Changing a minibinder against a glutaredoxin domain

The target is a glutaredoxin domain-containing protein from an Elusimicrobiota bacterium.

Target sequence: MVKKVKVYALSTCGWCRKTTEWLKKNNIRAEVIYTDRIEDPAEKEKLSAEARAKAGRLTFPTVVICDASDECVITGYDPAEMERKLLK

Starting binder sequence: SYSINEIIEIIFKLVKQEEYDYASVYVLELLKRGREESSHKKEVKKVKDRLKKLGYDQIFDFELFEEAINQ

This is the structural model for those sequences.
């Protein structure tokens, strides 16, 4: 089953970099959204609000994994949880 | 344009408000100034040290601060 992965990130965030590097190393395609790089204020606030809604607070990275109707949210750099959700 | 001290004030105001994506924009500017001017590297180090003391090392990549200081 193909899972869709979205990462809300900051370009200044080390745990965000470790997360995207882990995903790339494991050949996981992900949409990475660097909210600090968004120039349009309305788009920035929309995406930041989405991240906040998923994680319960605005924190980076926030990884959202969707398959069919299931959704899993991982906050921070958590390779064990990413492995469990994406590789098993 | 903002002075380096004004940039630092804005960073910590936004961090206290948990507005990390906006704070990140000013962190990028601070790091740019540290790379461009040796006289600003002391301020970059001070900000790094203060963020670390306050426990923000999981939100901000301190390697970027070190790179700006050591360039």

All structures and binding changes described here are computed, and none has been confirmed by measurement.

In comparison to the parent, meaning the best design so far, the binder carrying S24V and L28V shows a predicted loss of affinity. Both positions lie in the binder's second helix. Ser24 hydrogen-bonds to the target's Thr12 and Asp36 and rests against its Leu10, while Leu28 leans on Thr12. Valine lacks serine's hydroxyl and has less reach than leucine, so either change could be responsible. The mutant has no reliably modelled placement.

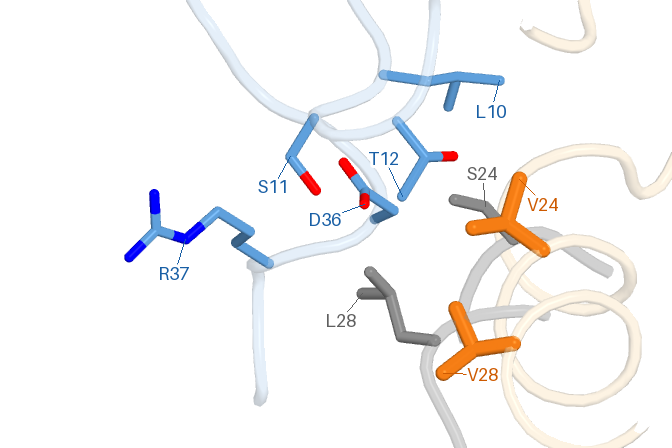
S24V and L28V near the target's Leu10, Thr12 and Asp36, with old side chains gray, new ones orange and target residues blue. Only one of the repeated predictions is pictured each time, with dashes for its possible hydrogen bonds; the text follows the consensus of the predictions, so the two can differ.

Should the binder carry L28W, its affinity is expected to hold roughly steady. The tryptophan keeps leucine's contact with the target's Thr12 and also touches and hydrogen-bonds to the neighboring Ser11. There seems to be room for a large ring, but extra contacts need not mean extra affinity. Leu28 stays.

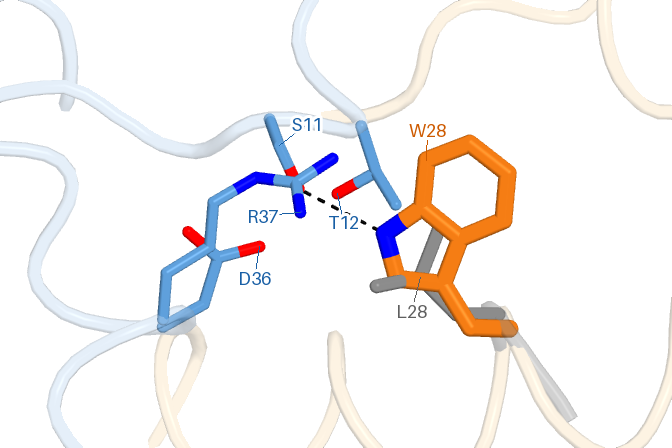
L28W beside the target's Ser11 and Thr12.

Provided L28E is present, the binder's hold is predicted to loosen. The leucine against the target's Thr12 becomes a carboxylate, and the model cannot settle on a bound arrangement. Since tryptophan is tolerated, the likely trouble is lost nonpolar surface or a negative charge near the target's Asp36.

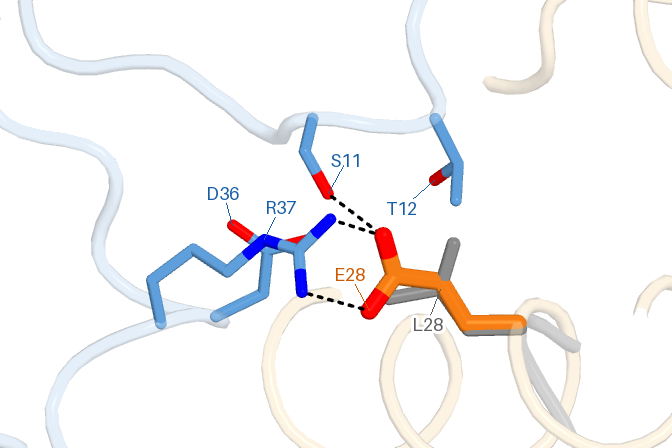
L28E with the target's Thr12 and Asp36.

Against the target, the F60N form is computed to perform far worse than the parent. The binder's Phe60, in a loop, only grazes the target's Thr12 and Gly14, which hardly explains so large a loss. The mutant cannot be placed with confidence. Perhaps the ring supports the loop in a way that a small, polar asparagine cannot.

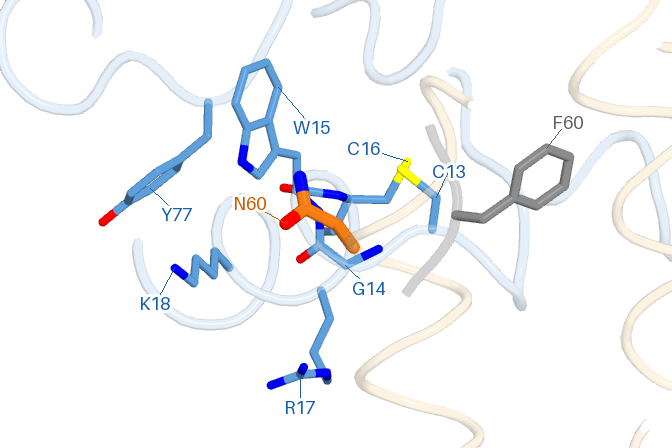
F60N, overlaid on the parent's pose, near the target's Gly14, Trp15 and Arg17.

The predicted summary for S24A, Y56L, I59Y and E67K together is a large setback, with no dependable model of the complex. Alanine removes Ser24's hydrogen bonds to the target's Thr12 and Asp36. Tyrosine adds bulk where the binder's Ile59 skims target residues Thr12 to Gly14. The binder's Tyr56 and Glu67 have no lasting target contact. The first two effects are plausible causes, but cannot be separated.

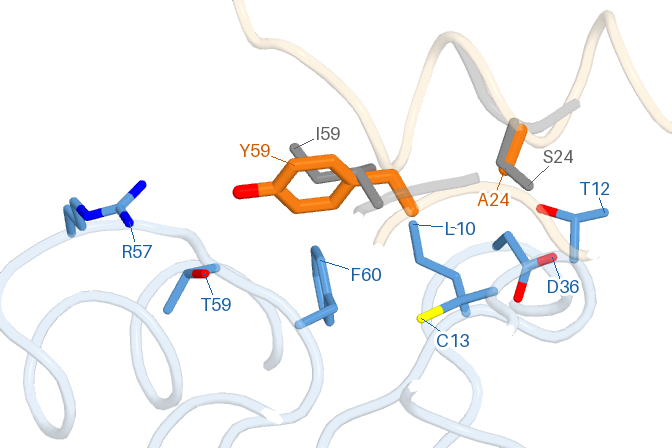
S24A and I59Y among the target's Leu10, Thr12, Cys13 and Asp36.

As for A68V, the binder ends up binding better in the prediction, and this mutant becomes the parent. Position 68, in the fourth helix, makes no persistent target contact with either side chain, so contacts do not explain the gain. Valine may improve the binder's own packing.

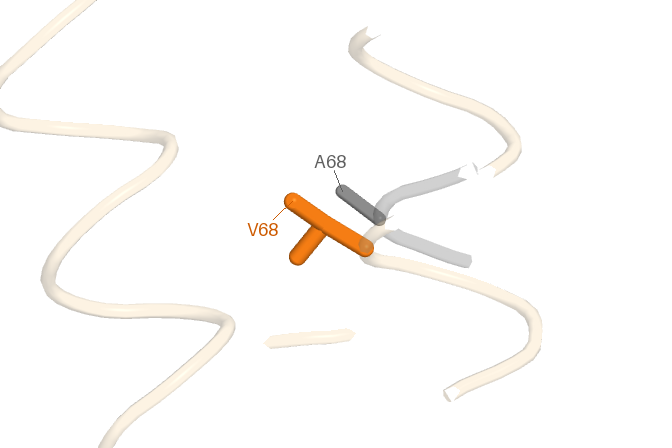
A68V, with no target residue close enough to be drawn.

Compared with the parent, the binder carrying I59T shows a large predicted gain in affinity. Isoleucine here brushes the target's Leu10, Phe60 and Thr12 to Gly14, while threonine brushes Thr12 to Trp15. The clearer difference is next door, where the backbone of the binder's Gln58 now hydrogen-bonds to the backbone of the target's Gly14 and Trp15. A smaller, more polar residue probably lets the loops fit together better, even though the binder's Asp21 loses its bond to the target's Ser48. Thr59 is carried forward.

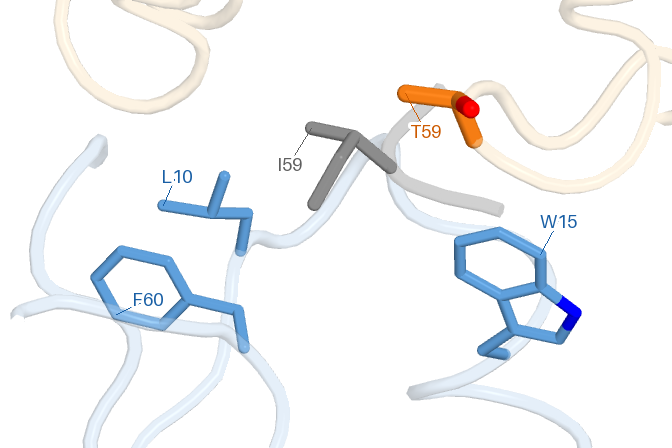
I59T near the target's Leu10, Trp15 and Phe60.

Should the binder carry I8A, E19R, K46E and F62V, its affinity is expected to rise. Of these positions, only 19, in a loop, engages the target. Where glutamate had no stable partner, arginine forms a salt bridge with the target's Glu45, despite lying near the target's like-charged Arg52. The binder's Tyr20 also meets the target's Phe60, and Asp21 regains its bond to Ser48. The salt bridge is an attractive explanation, though this mutant does not isolate it. All four changes are kept.

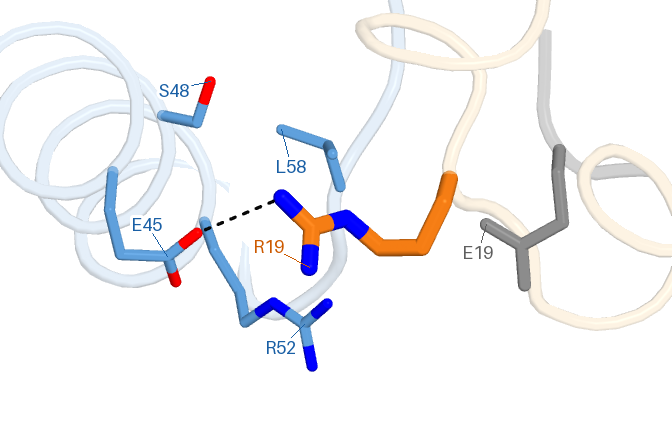
E19R with the target's Glu45, Ser48 and Arg52.

With R19M, Y20Q, V25A and L64E present, the binder's hold is predicted to loosen greatly, and its placement becomes uncertain. Methionine cannot keep the salt bridge to the target's Glu45, and glutamine removes the ring lying against the target's Phe60. Alanine shortens a side chain that lightly touches the target's Asp36 and Lys44, while glutamate puts a charge where Leu64 covers the target's Thr12. The blame cannot be assigned to any one change.

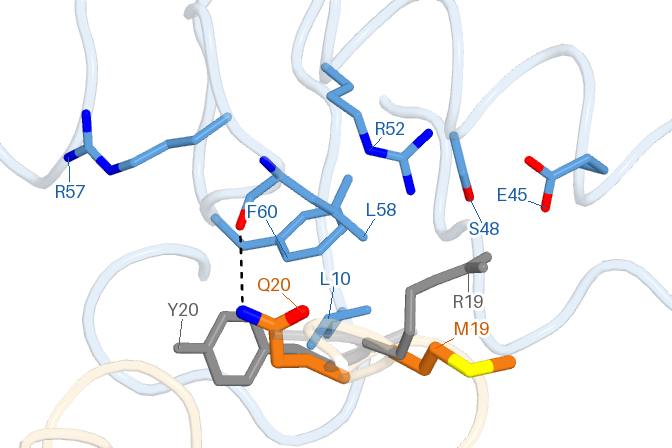
R19M and Y20Q near the target's Glu45, Arg52 and Phe60.

The R19K form is computed to perform worse than the parent. Lysine keeps the positive charge, yet the salt bridge to the target's Glu45 disappears and nothing replaces it. Charge alone seems insufficient, and arginine's longer reach and broad guanidinium group probably matter.

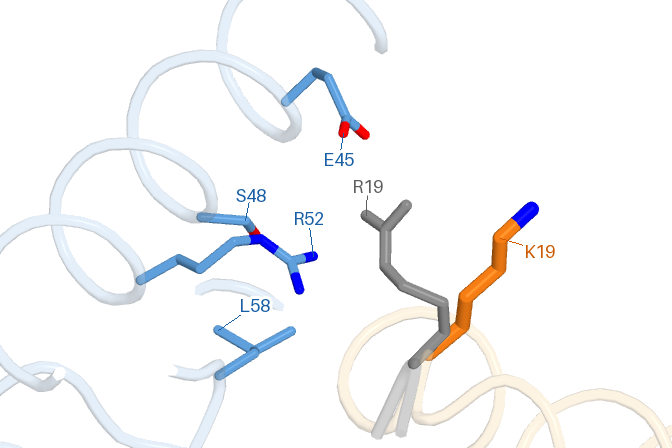
R19K with the target's Glu45 and Arg52.

For R19K combined with V27P, the predicted summary is a large setback, without a trustworthy bound structure. Lysine alone already forfeits the bridge to the target's Glu45. The binder's Val27 touches the target's Thr12 only lightly, so the further loss probably reflects proline disrupting the second helix, which also carries Ser24 and Leu28.

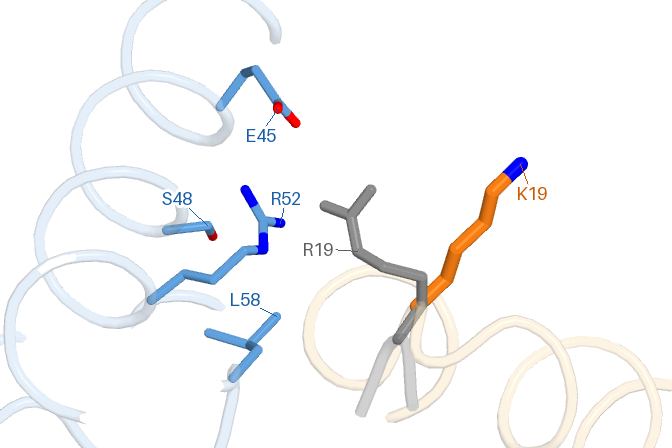
R19K near the target's Glu45, Ser48 and Arg52.

As for E37D and Y56L, the binder ends up with better predicted binding, and both changes pass into the parent. These loop positions have no sustained target contact before or after, leaving the gain unexplained. Leu56 also appeared in the earlier mutant with S24A, which suggests the trouble there lay in the other changes.

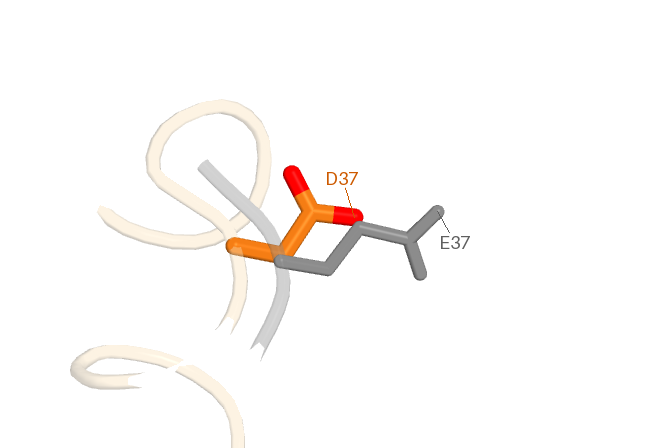
E37D, with no target residue near enough to show.

Relative to the parent, the binder carrying Q58A shows essentially no change in predicted affinity. Glutamine's side-chain hydrogen bond to the target's Trp15 goes, but alanine still touches Trp15 and keeps the backbone bonds to it and Gly14. The binder's Thr59 adds a backbone bond to the target's Cys13. The main chain appears to do most of the work here. Gln58 stays.

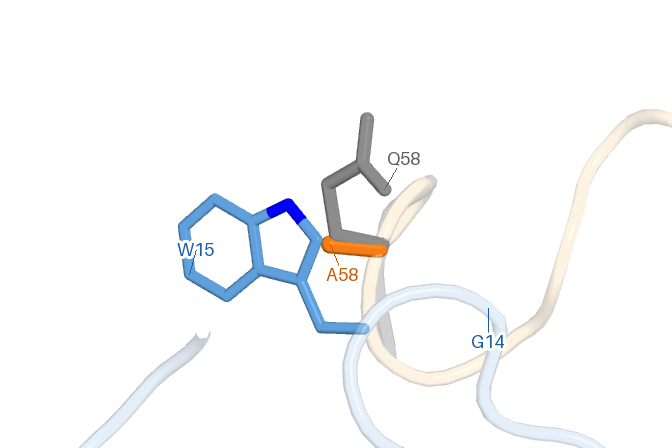
Q58A beside the target's Gly14 and Trp15.

Should the binder carry Y20Q, its affinity is expected to stay about the same. At the start of the second helix, glutamine lies against the target's Phe60 as tyrosine does, and adds a hydrogen bond to the backbone of the target's Leu58. A ring seems optional, and this change alone is unlikely to explain the earlier loss alongside R19M. Tyr20 remains.

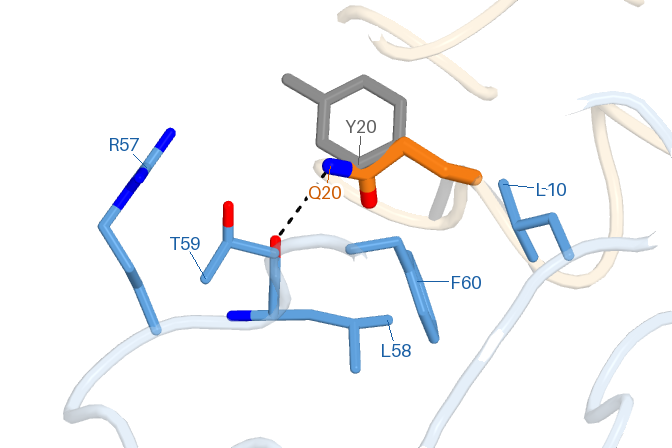
Y20Q with the target's Leu58 and Phe60.

Provided Y2K, N5Y, S24A and V62P are present, the binder's hold is predicted to loosen sharply. Ala24 still touches the target's Asp36, but loses serine's hydrogen bonds and its contact with Leu10. The other three positions stay off the target, although proline may distort the fourth helix. Nearby, the binder's Asp61 loses its salt bridge to the target's Arg17, and Gln58 its backbone bond to Trp15. New contacts from the binder's Thr59 and Leu64 apparently do not compensate.

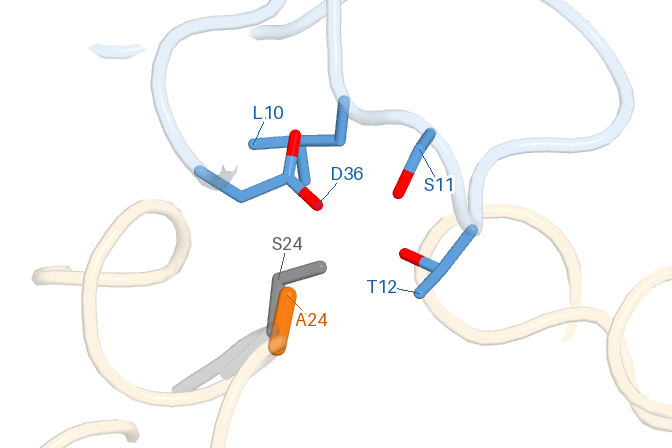
S24A with the target's Leu10, Thr12 and Asp36.

Against the target, the Y20F form is computed to perform on a par with the parent. Phenylalanine keeps the contact with the target's Phe60, so tyrosine's hydroxyl seems dispensable. The change is not kept.

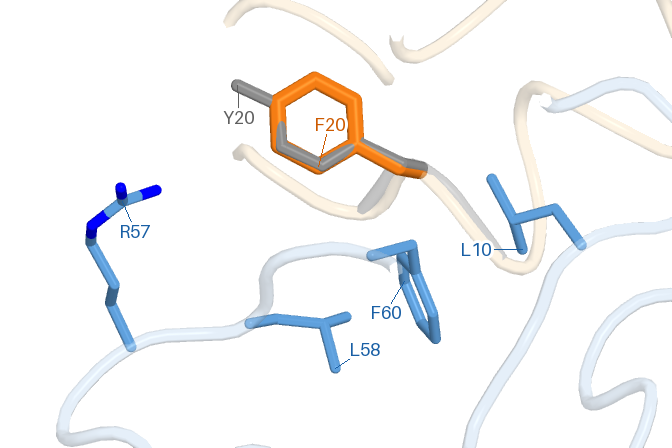
Y20F near the target's Leu58 and Phe60.

The best design overall carries I8A, E19R, E37D, K46E, Y56L, I59T, F62V and A68V. It has a confidently modelled interface and is predicted to bind far better than the starting binder.

Final binder sequence: SYSINEIAEIIFKLVKQERYDYASVYVLELLKRGREDSSHKKEVKEVKDRLKKLGLDQTFDVELFEEVINQ

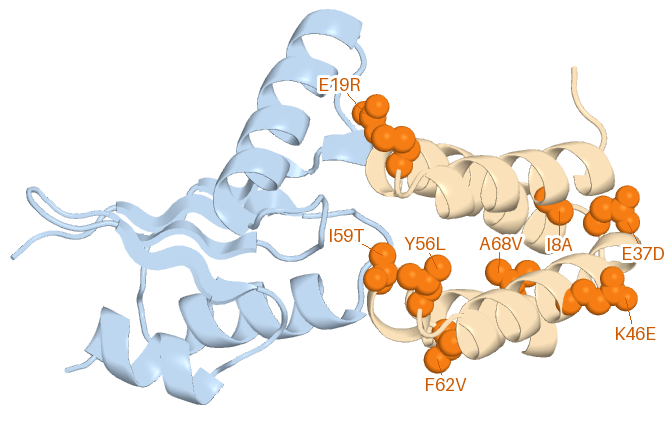
The final complex, with the target pale blue, the binder pale orange and side chains that differ from the start as orange spheres.

The predictions favor a binder that fits closely around the target's Thr12 to Arg17. Threonine is preferred to isoleucine at binder position 59, apparently helping the backbone at 58 pair with the target's Gly14 and Trp15. Asp61 bonds to the backbone of the target's Thr12 and, with Glu63, offers negative charge to its Arg17. Largely nonpolar side chains at binder positions 27, 28 and 64 cover Thr12. Ser24 supplies a small hydroxyl-bearing side chain for the target's Thr12 and Asp36. Every mutant replacing it fares worse, although none changes it alone.

Along the target's Lys44, Glu45 and Ser48, the favored design uses Arg19 for a salt bridge, and Asp21 and Tyr22 for packing and hydrogen bonds. Binder position 20 accepts tyrosine, phenylalanine or glutamine against the target's Phe60. The predictions argue against lysine at 19, glutamate at 28, asparagine in place of the binder's Phe60 and, less directly, proline in the helices facing the target.